A Minibinder for a Bacterial Hsp20/Alpha-Crystallin Family Protein

The target is a bacterial member of the Hsp20/alpha-crystallin family, small heat shock proteins known for keeping damaged proteins from clumping. The sequence used here may be one domain of a longer protein. All structures and binding effects described here are computed; nothing has been measured in a laboratory.

Target sequence: MAVHLIRVLREMTDMAPRKVAASEPYFYNDIDSGCVGAWEPNTDIFETSREVIIRLELANVSRENISIIVKNGKLNISGVRESLHVDDQVYFHQMEIHCGEFSKIIALPETLEHNEITAVLSDGILDIRISKQSKPIEIPIVIDTSRESDR

The site is mostly strand. Ile66, Ile69, Val80 and Ile105 give it a greasy character, with Ser67, Asn76, Ser78 and Gly79 among them. Charge surrounds this surface: Lys71, Lys74 and Glu101 on strands, and Arg7, Arg10, Glu11, Glu64 and Glu82 in loops. A binder therefore has to cover a greasy patch and also match charges of both signs.

The binder is an 80-residue helical protein.

Starting binder sequence: SQALRDFQMELLKRFEPWALFHALKSVDAMIAGDPKAYNKRLSRLEKKYEKAVKNGNEKFAERISEALEAIREQNEKDLQ

A model of the two together, with the target as the first chain:
């Protein structure tokens, strides 16, 4: 089973403080910033107690055809899906599977912008994991022990 | 080489992500010494330029043209 680590490039800028009037507390899909004519992969965004997972459907996309860039607080996933049957002339009777260039742009909450990000491609699924741990302090679980001990 | 790695970081700093995919991959091809991959990636960026011109997207075309010029110049330096 092939598992491919995907390089995540982060802009190396001076981190001069940027005064943003309000940070955005939620993930959102930035469709307006995307490349014109690129298809958009189906994407789930979910989280556990330790990380946020951004999961994209990228069947038949090789690792060499994926680029992941963090710039200006946005996660930019782009690349190309090659056609499956390129050796013969093709006449489509139905065409719903997108090929060619793709793009997905997700604005990250300010609290996650500088956190560690890893990306793994396996079986046509790209999982991008963002660690929630930016500080060593955890919320004490002890506060809820009376509820757990009671059932 | 170090020069190509430095150039790749300059591209990342200078250009918008939508211009960068094929540009960064063309530099990867230069680093790998793979002229076939380089030509493939550059050709795709050239096609994006042509499409932007055809569609009248002048700003998009200008940025792609700038990336193409920078990549070609760097490739010529790398081949000497």
């Amino acid at each position: 089973m092939a598992v491919h680590l995907i390089r995540v490039l982060r802009e190396m800028t001076d981190m001069a403080p940027r005064k943003v009037a309000a940070s955005e507390p939620y993930f959102y899909n930035d469709i307006d910033s995307g490349c014109v004519g690129a298809w958009e992969p189906n994407t789930d965004i979910f989280e556990t107690s330790r990380e946020v997972i951004i999961r994209l459907e990228l069947a038949n996309v090789s690792r060499e055809n994926i680029s992941i860039i963090v710039k200006n607080g946005k996660l930019n996933i782009s690349g190309v899906r090659e056609s499956l049957h390129v050796d013969d002339q093709v006449y489509f009777h139905q065409m719903e599977i997108h090929c060619g260039e793709f793009s997905k742009i997700i604005a990250l909450p300010e609290t996650l912008e500088h956190n560690e990000i890893t990306a793994v491609l396996s079986d046509g699924i790209l999982d991008i994991r963002i660690s929630k741990q930016s500080k060593p302090i955890e919320i004490p679980i002890v506060i809820d022990t009376s509820r757990e001990s009671d059932r | 080489s170090q020069a190509l790695r430095d150039f790749q970081m300059e591209l990342l700093k200078r250009f918008e992500p939508w211009a960068l995919f094929h540009a960064l991959k063309s530099v990867d091809a230069m680093i790998a010494g793979d002229p076939k991959a380089y030509n493939k990636r550059l050709s795709r960026l050239e096609k994006k330029y042509e499409k932007a011109v055809k569609n009248g997207n002048e700003k998009f075309a200008e940025r792609i043209s700038e990336a193409l010029e920078a990549i070609r110049e760097q490739n010529e330096k790398d081949l000497q």

In the starting model, the binder's helix 2 lies over the greasy patch, with Phe21 touching Asn65, Ile66, Ser67, Ser78, Gly79 and Val80. Helix 3 supplies charged and hydrogen-bonding side chains: Lys40, Arg41, Arg44 and Lys48. Each variant below is compared with the template, the best design so far by prediction.

1. The first mutation is Glu16→Ser, in the loop before helix 2. In the template, Glu16 only grazes the target's Lys71. The variant is predicted to bind more weakly, so the template stays. The model gives no reliable placement for Ser16. A likely reason is that serine, smaller and uncharged, offers Lys71 less than glutamate does.

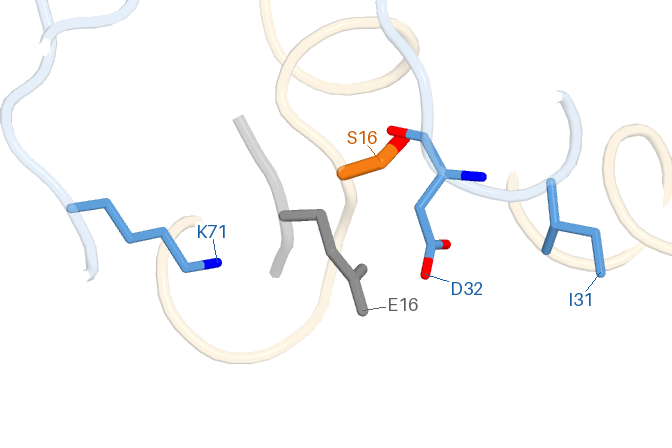
Glu16→Ser, with the old side chain in gray, the new one in orange and the target's Ile31, Asp32 and Lys71 in blue. Here and below, any dashes link polar atoms that lie close in one sampled model; a bond that most other predictions lack is treated as absent in the text.

2. This variant combines Lys13→Glu in helix 1 with Arg41→Phe and Arg44→Val in helix 3. Lys13 lightly touches the target's Glu11 and Lys71. Arg41 hydrogen-bonds to Asn65 and to the backbone of Glu64, and Arg44 forms a salt bridge with Glu82. Predicted binding is reduced, and the template is unchanged. The new contacts cannot be read with confidence. Phenylalanine's side chain cannot replace Arg41's hydrogen bonds, which may contribute, but three mutations made together cannot be separated.

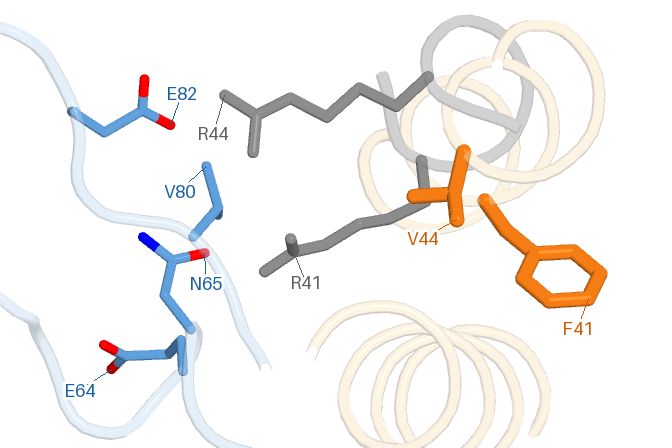
Arg41→Phe and Arg44→Val, laid onto the earlier design's pose, near the target's Glu64, Asn65, Val80 and Glu82.

3. Glu16 changes again, this time by Glu16→Asp, which keeps the negative charge near the target's Lys71 but shortens the side chain. The variant comes out behind in the prediction, and the template still has Glu16. Where Asp16 sits is uncertain. Together with the serine result, this suggests that charge without glutamate's length is not enough, though the original contact is slight.

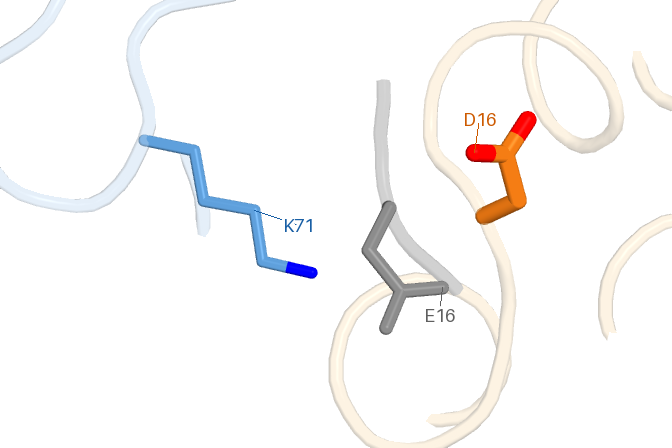
Glu16→Asp, laid onto the earlier design's pose, beside the target's Lys71.

4. Three mutations arrive together: Pro17→Met and Phe21→His in helix 2, and Arg44→Glu in helix 3. Pro17 rests against the target's Ile69, Lys71 and Asn76, Phe21 covers the patch from Asn65 to Val80, and Arg44 pairs with Glu82. The variant is less likely to bind, by the model, and is not adopted. Its side chains are not placed reliably. Glu44 would bring a negative charge towards Glu82, a plausible penalty, but the share of each mutation is unknown.

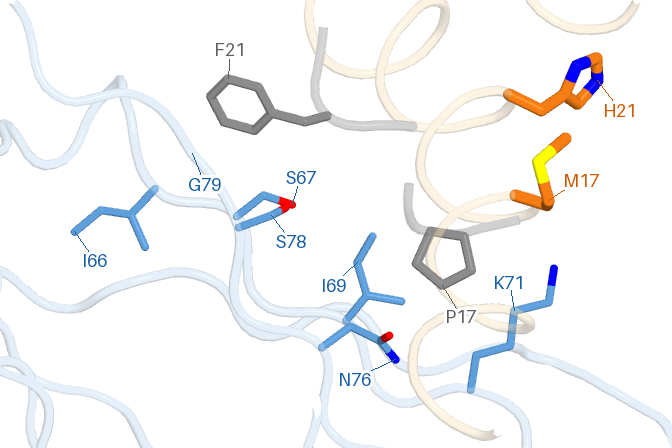
Pro17→Met and Phe21→His, laid onto the earlier design's pose, over the target's Ile66, Ser67, Ile69, Lys71, Asn76, Ser78 and Gly79.

5. The next variant carries Phe15→Lys, Leu24→Tyr and Phe60→Val. Phe15 hydrogen-bonds to the target's Lys71 through its own backbone, Leu24 sits against Leu9 and Ile69, and Phe60, in helix 4, has no lasting contact with the target. This one is predicted to bind more weakly, so the template holds. The model does not settle the new contacts. Lys15 would add positive charge near Lys71, which may hurt, but the mutations are not tested separately.

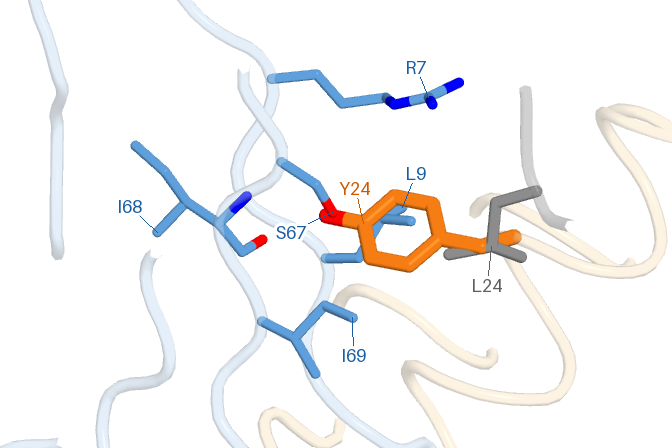
Leu24→Tyr, laid onto the earlier design's pose, near the target's Arg7, Leu9, Ser67, Ile68 and Ile69.

6. In helix 1, Leu12→Ile swaps one greasy side chain for another of the same size but different branching. Leu12 touches the target's Leu9, Arg10, Glu11 and Ile69, and its backbone hydrogen-bonds to Lys71. Predicted binding is improved, and Ile12 joins the template. Ile12 keeps the backbone bond but touches only Leu9 and Glu11, while the binder's Trp18 now meets Cys35. Fewer contacts at the mutated position do not explain the gain.

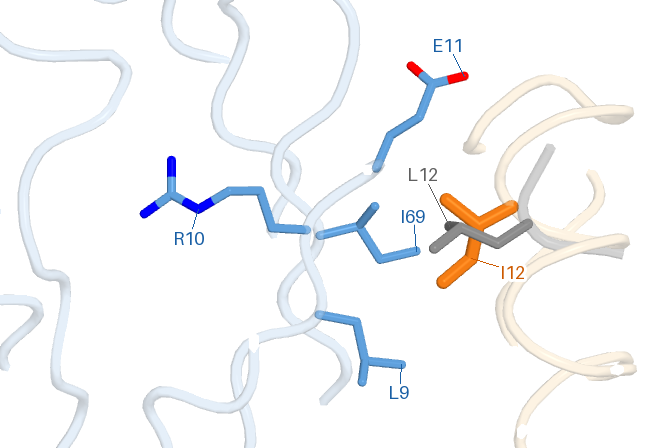
Leu12→Ile, beside the target's Leu9, Arg10, Glu11 and Ile69.

7. Pro17→Ser comes next, at the start of helix 2. In the new template, Pro17 touches only the target's Asn76. The variant comes out behind in the prediction, and Pro17 remains. The position of Ser17 is unclear. Serine is small and polar, so it probably offers little to the greasy surface nearby.

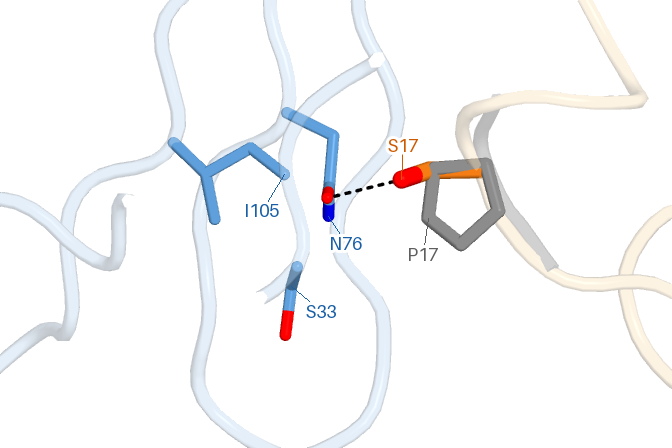
Pro17→Ser, near the target's Ser33, Asn76 and Ile105.

8. Arg44→Ser removes a charged side chain from helix 3, where Arg44 forms a salt bridge with the target's Glu82. The variant is predicted to bind more tightly, and Ser44 enters the template. Ser44 makes no lasting contact with the target, so the contacts do not account for the gain. The salt bridge is evidently not essential in the model, perhaps because Lys40 also pairs with Glu82.

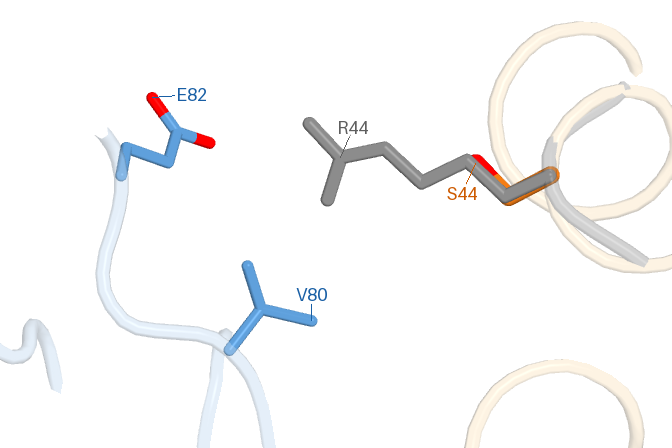
Arg44→Ser, near the target's Val80 and Glu82.

9. This variant joins Arg5→Tyr in helix 1 to Pro17→Phe and Trp18→Ala in helix 2. Arg5 lies near the target's Arg7, a like charge; Pro17 touches Asn76; Trp18 touches Cys35. By the model, it is much more likely to bind, and all three mutations enter the template. Tyr5 lightly meets Arg7, Ala18 still reaches Cys35, and Phe17 now spreads over Ile69, Lys71, Lys74, Asn76 and Ile105. The large, greasy ring at 17 probably helps, but the gain belongs to the three together.

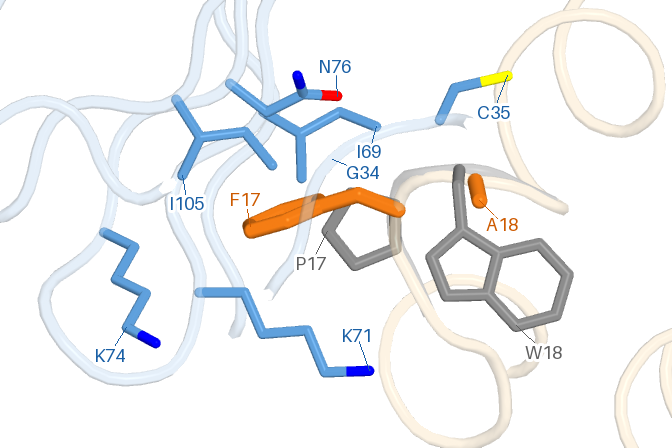
Pro17→Phe and Trp18→Ala, near the target's Gly34, Cys35, Ile69, Lys71, Lys74, Asn76 and Ile105.

10. Here Tyr5→Asp, Phe17→Tyr and Leu20→Pro are combined. Tyr5 grazes the target's Arg7, Phe17 has the broad contact just described, and Leu20 sits against Ile69. Predicted binding is greatly reduced, so the template keeps all three residues. No trustworthy contacts emerge for the replacements. Proline fits poorly within a helix, which may be part of the cause, but the mutations are not separated.

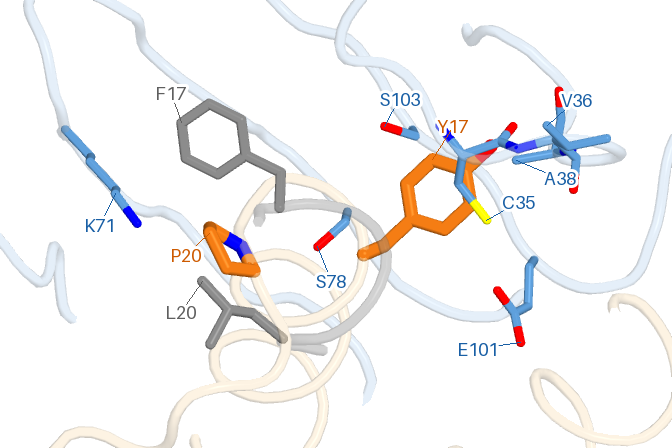
Phe17→Tyr and Leu20→Pro, laid onto the earlier design's pose, near the target's Cys35, Val36, Ala38, Lys71, Ser78, Glu101 and Ser103.

11. Lys48→Ala tests a single charge in helix 3, where Lys48 forms a salt bridge with the target's Glu101. The variant is predicted to bind far more weakly, and Lys48 stays. Ala48 has no lasting target contact, although the binder's Met9 now touches the target's Met12. The lost charge pairing is the likely reason.

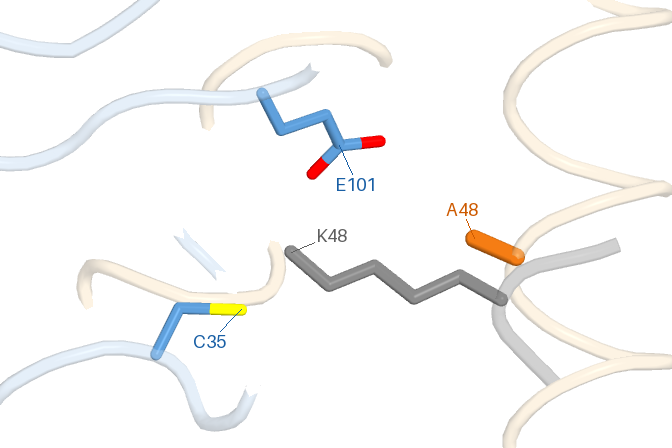
Lys48→Ala, near the target's Cys35 and Glu101.

12. Phe21→Met changes the centre of helix 2 by itself. Phe21 touches the target's Asn65, Ile66, Ser67, Ser78, Gly79 and Val80. The variant falls far behind in the prediction, leaving the template as it was. The model cannot place Met21 securely. Methionine is greasy too but has no aromatic ring, so the ring itself probably matters here.

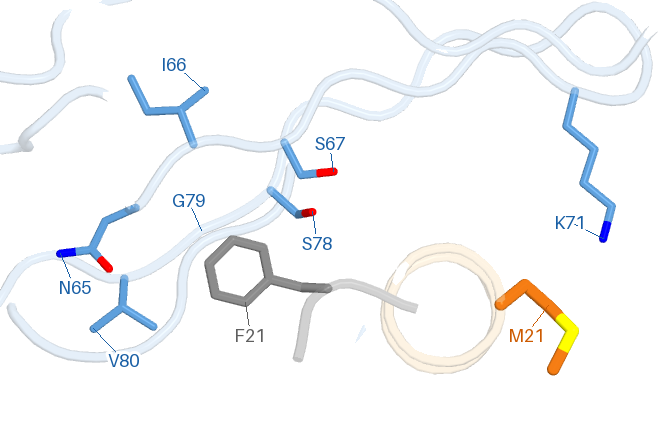
Phe21→Met, laid onto the earlier design's pose, over the target's Asn65, Ile66, Ser67, Lys71, Ser78, Gly79 and Val80.

13. Ile12→Met returns to helix 1, where Ile12 touches the target's Leu9 and Glu11 and its backbone bonds to Lys71. Predicted binding is reduced, and Ile12 is kept. Met12 holds the backbone bond and touches more of the target, adding Arg10 and Ile69. The contacts therefore do not explain the loss; as with Leu12, the wider reach goes with a weaker prediction than isoleucine's.

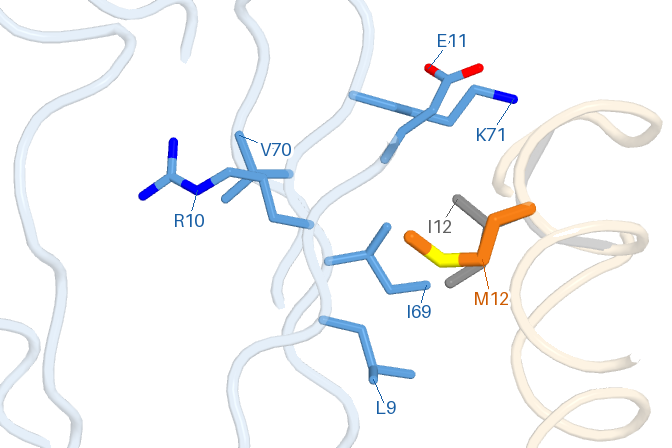
Ile12→Met, near the target's Leu9, Arg10, Glu11, Ile69, Val70 and Lys71.

14. In helix 2, His22→Glu replaces a side chain that hydrogen-bonds to the target's Glu101. The variant is much less likely to bind, by the model, and is set aside. Glu22 now sits close to Glu101, and the binder's Lys25 comes near Arg7, another pair of like charges. Repulsion between the two glutamates is the probable cause.

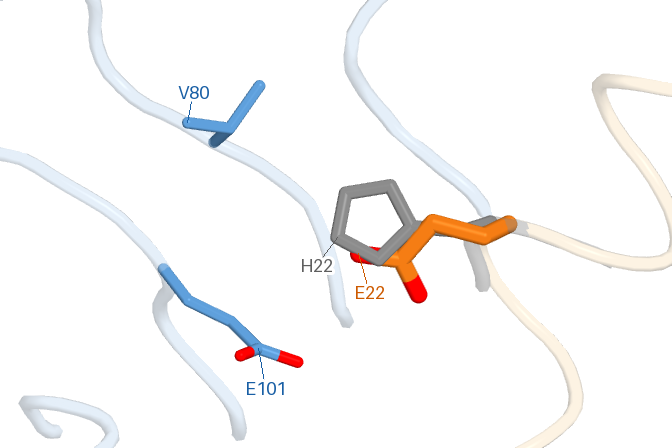
His22→Glu, near the target's Val80 and Glu101.

15. Met9→Ile, Phe21→Trp and Arg41→Lys are made together. Met9 touches the target's Leu9, Phe21 covers the central patch, and Arg41 hydrogen-bonds to Asn65 and the backbone of Glu64. The variant is predicted to bind far more weakly, and the template does not change. None of the new side chains has a dependable position. Tryptophan may be too large for the space Phe21 fills, but that remains a guess with three mutations at once.

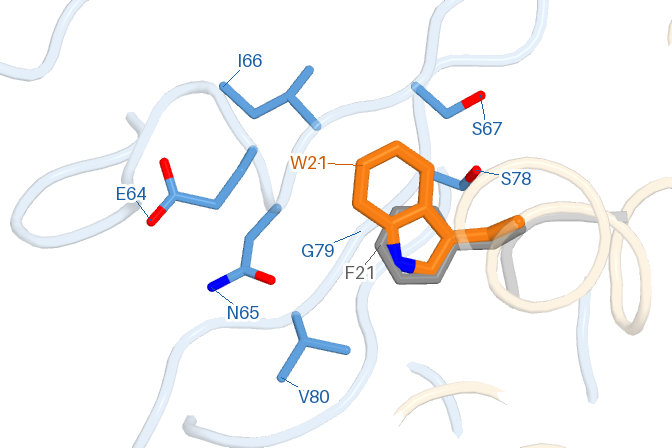
Phe21→Trp, laid onto the earlier design's pose, near the target's Glu64, Asn65, Ile66, Ser67, Ser78, Gly79 and Val80.

16. His22→Ile puts a greasy, uncharged side chain where His22 hydrogen-bonds to the target's Glu101. It comes out behind in the prediction, and His22 remains in the template. Ile22 keeps no lasting contact with the target. Its side chain cannot hydrogen-bond, which probably explains the loss.

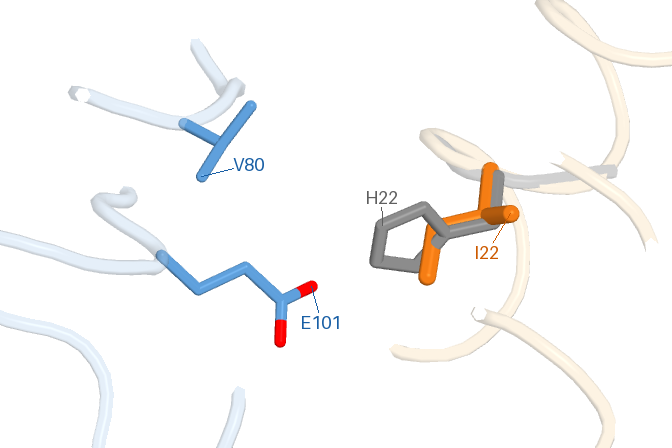
His22→Ile, near the target's Val80 and Glu101.

17. Phe17→Trp enlarges the aromatic side chain that touches the target's Ile69, Lys71, Lys74, Asn76 and Ile105. Predicted binding drops sharply, and Phe17 is retained. Trp17 gains Ser33 and loses Lys74 but otherwise touches the same residues. So similar a set of contacts does not explain so large a loss; the extra bulk may simply fit less well.

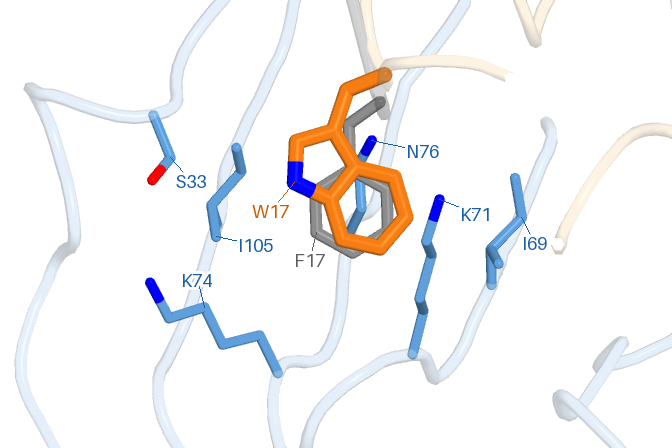
Phe17→Trp, near the target's Ser33, Ile69, Lys71, Lys74, Asn76 and Ile105.

18. The last variant carries Tyr5→Arg, Phe21→His and Leu24→Met. Tyr5 grazes the target's Arg7, Phe21 covers the central patch, and Leu24 sits against Ile69. It is predicted to bind much more weakly than the template, which stands. The new contacts are not resolved. Histidine is more polar than phenylalanine and may suit the greasy patch less, but the loss cannot be assigned to one mutation.

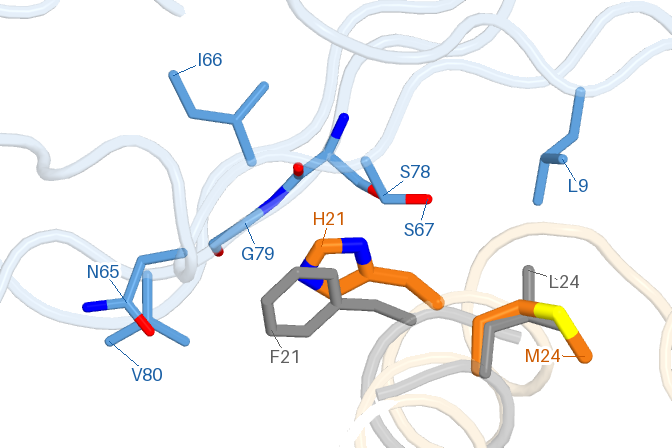
Phe21→His and Leu24→Met, laid onto the earlier design's pose, near the target's Leu9, Asn65, Ile66, Ser67, Ser78, Gly79 and Val80.

The best design overall is therefore the template set by variant 9. It carries Tyr5, Ile12, Phe17, Ala18 and Ser44, and is predicted to bind far more tightly than the starting design.

Final binder sequence: SQALYDFQMELIKRFEFAALFHALKSVDAMIAGDPKAYNKRLSSLEKKYEKAVKNGNEKFAERISEALEAIREQNEKDLQ

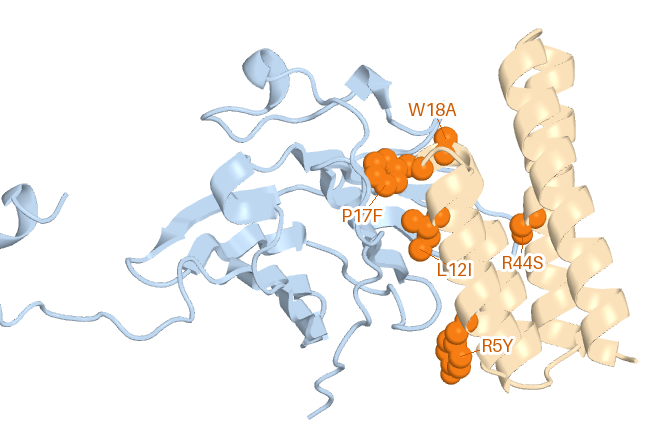
The whole final complex, with the target in pale blue, the binder in pale orange, and the side chains that differ from the start as orange spheres.

What does this target want from a binder? Above all, the predictions favor an aromatic, greasy face on helix 2. Phenylalanine is preferred at 21, over the patch from Asn65 to Val80: methionine alone is much worse, and histidine and tryptophan fail in combinations. At 17, phenylalanine arrives with the largest gain, though in company, and tryptophan alone is much worse. Leucines 20 and 24 touch Ile69, but their replacements were tried only alongside other mutations, so their importance is less certain.

Around that face, charge and polarity need to match. Lys48 should stay positive opposite Glu101, and His22 should keep its hydrogen bond to the same residue; a negative charge there is especially unfavorable. Arg41 looks useful for its bonds to Asn65 and Glu64, although it was never tested alone. The salt bridge from residue 44 to Glu82 is dispensable in the model, and serine is favored over arginine there. Glutamate is preferred at 16, for reasons that remain tentative.

At position 12, isoleucine is favored over leucine and methionine even though it touches less of the target. A longer contact list is therefore no guarantee of tighter predicted binding. The predictions advise against placing like charges together, trimming side chains that pair with Glu101, and enlarging an aromatic ring that already fits.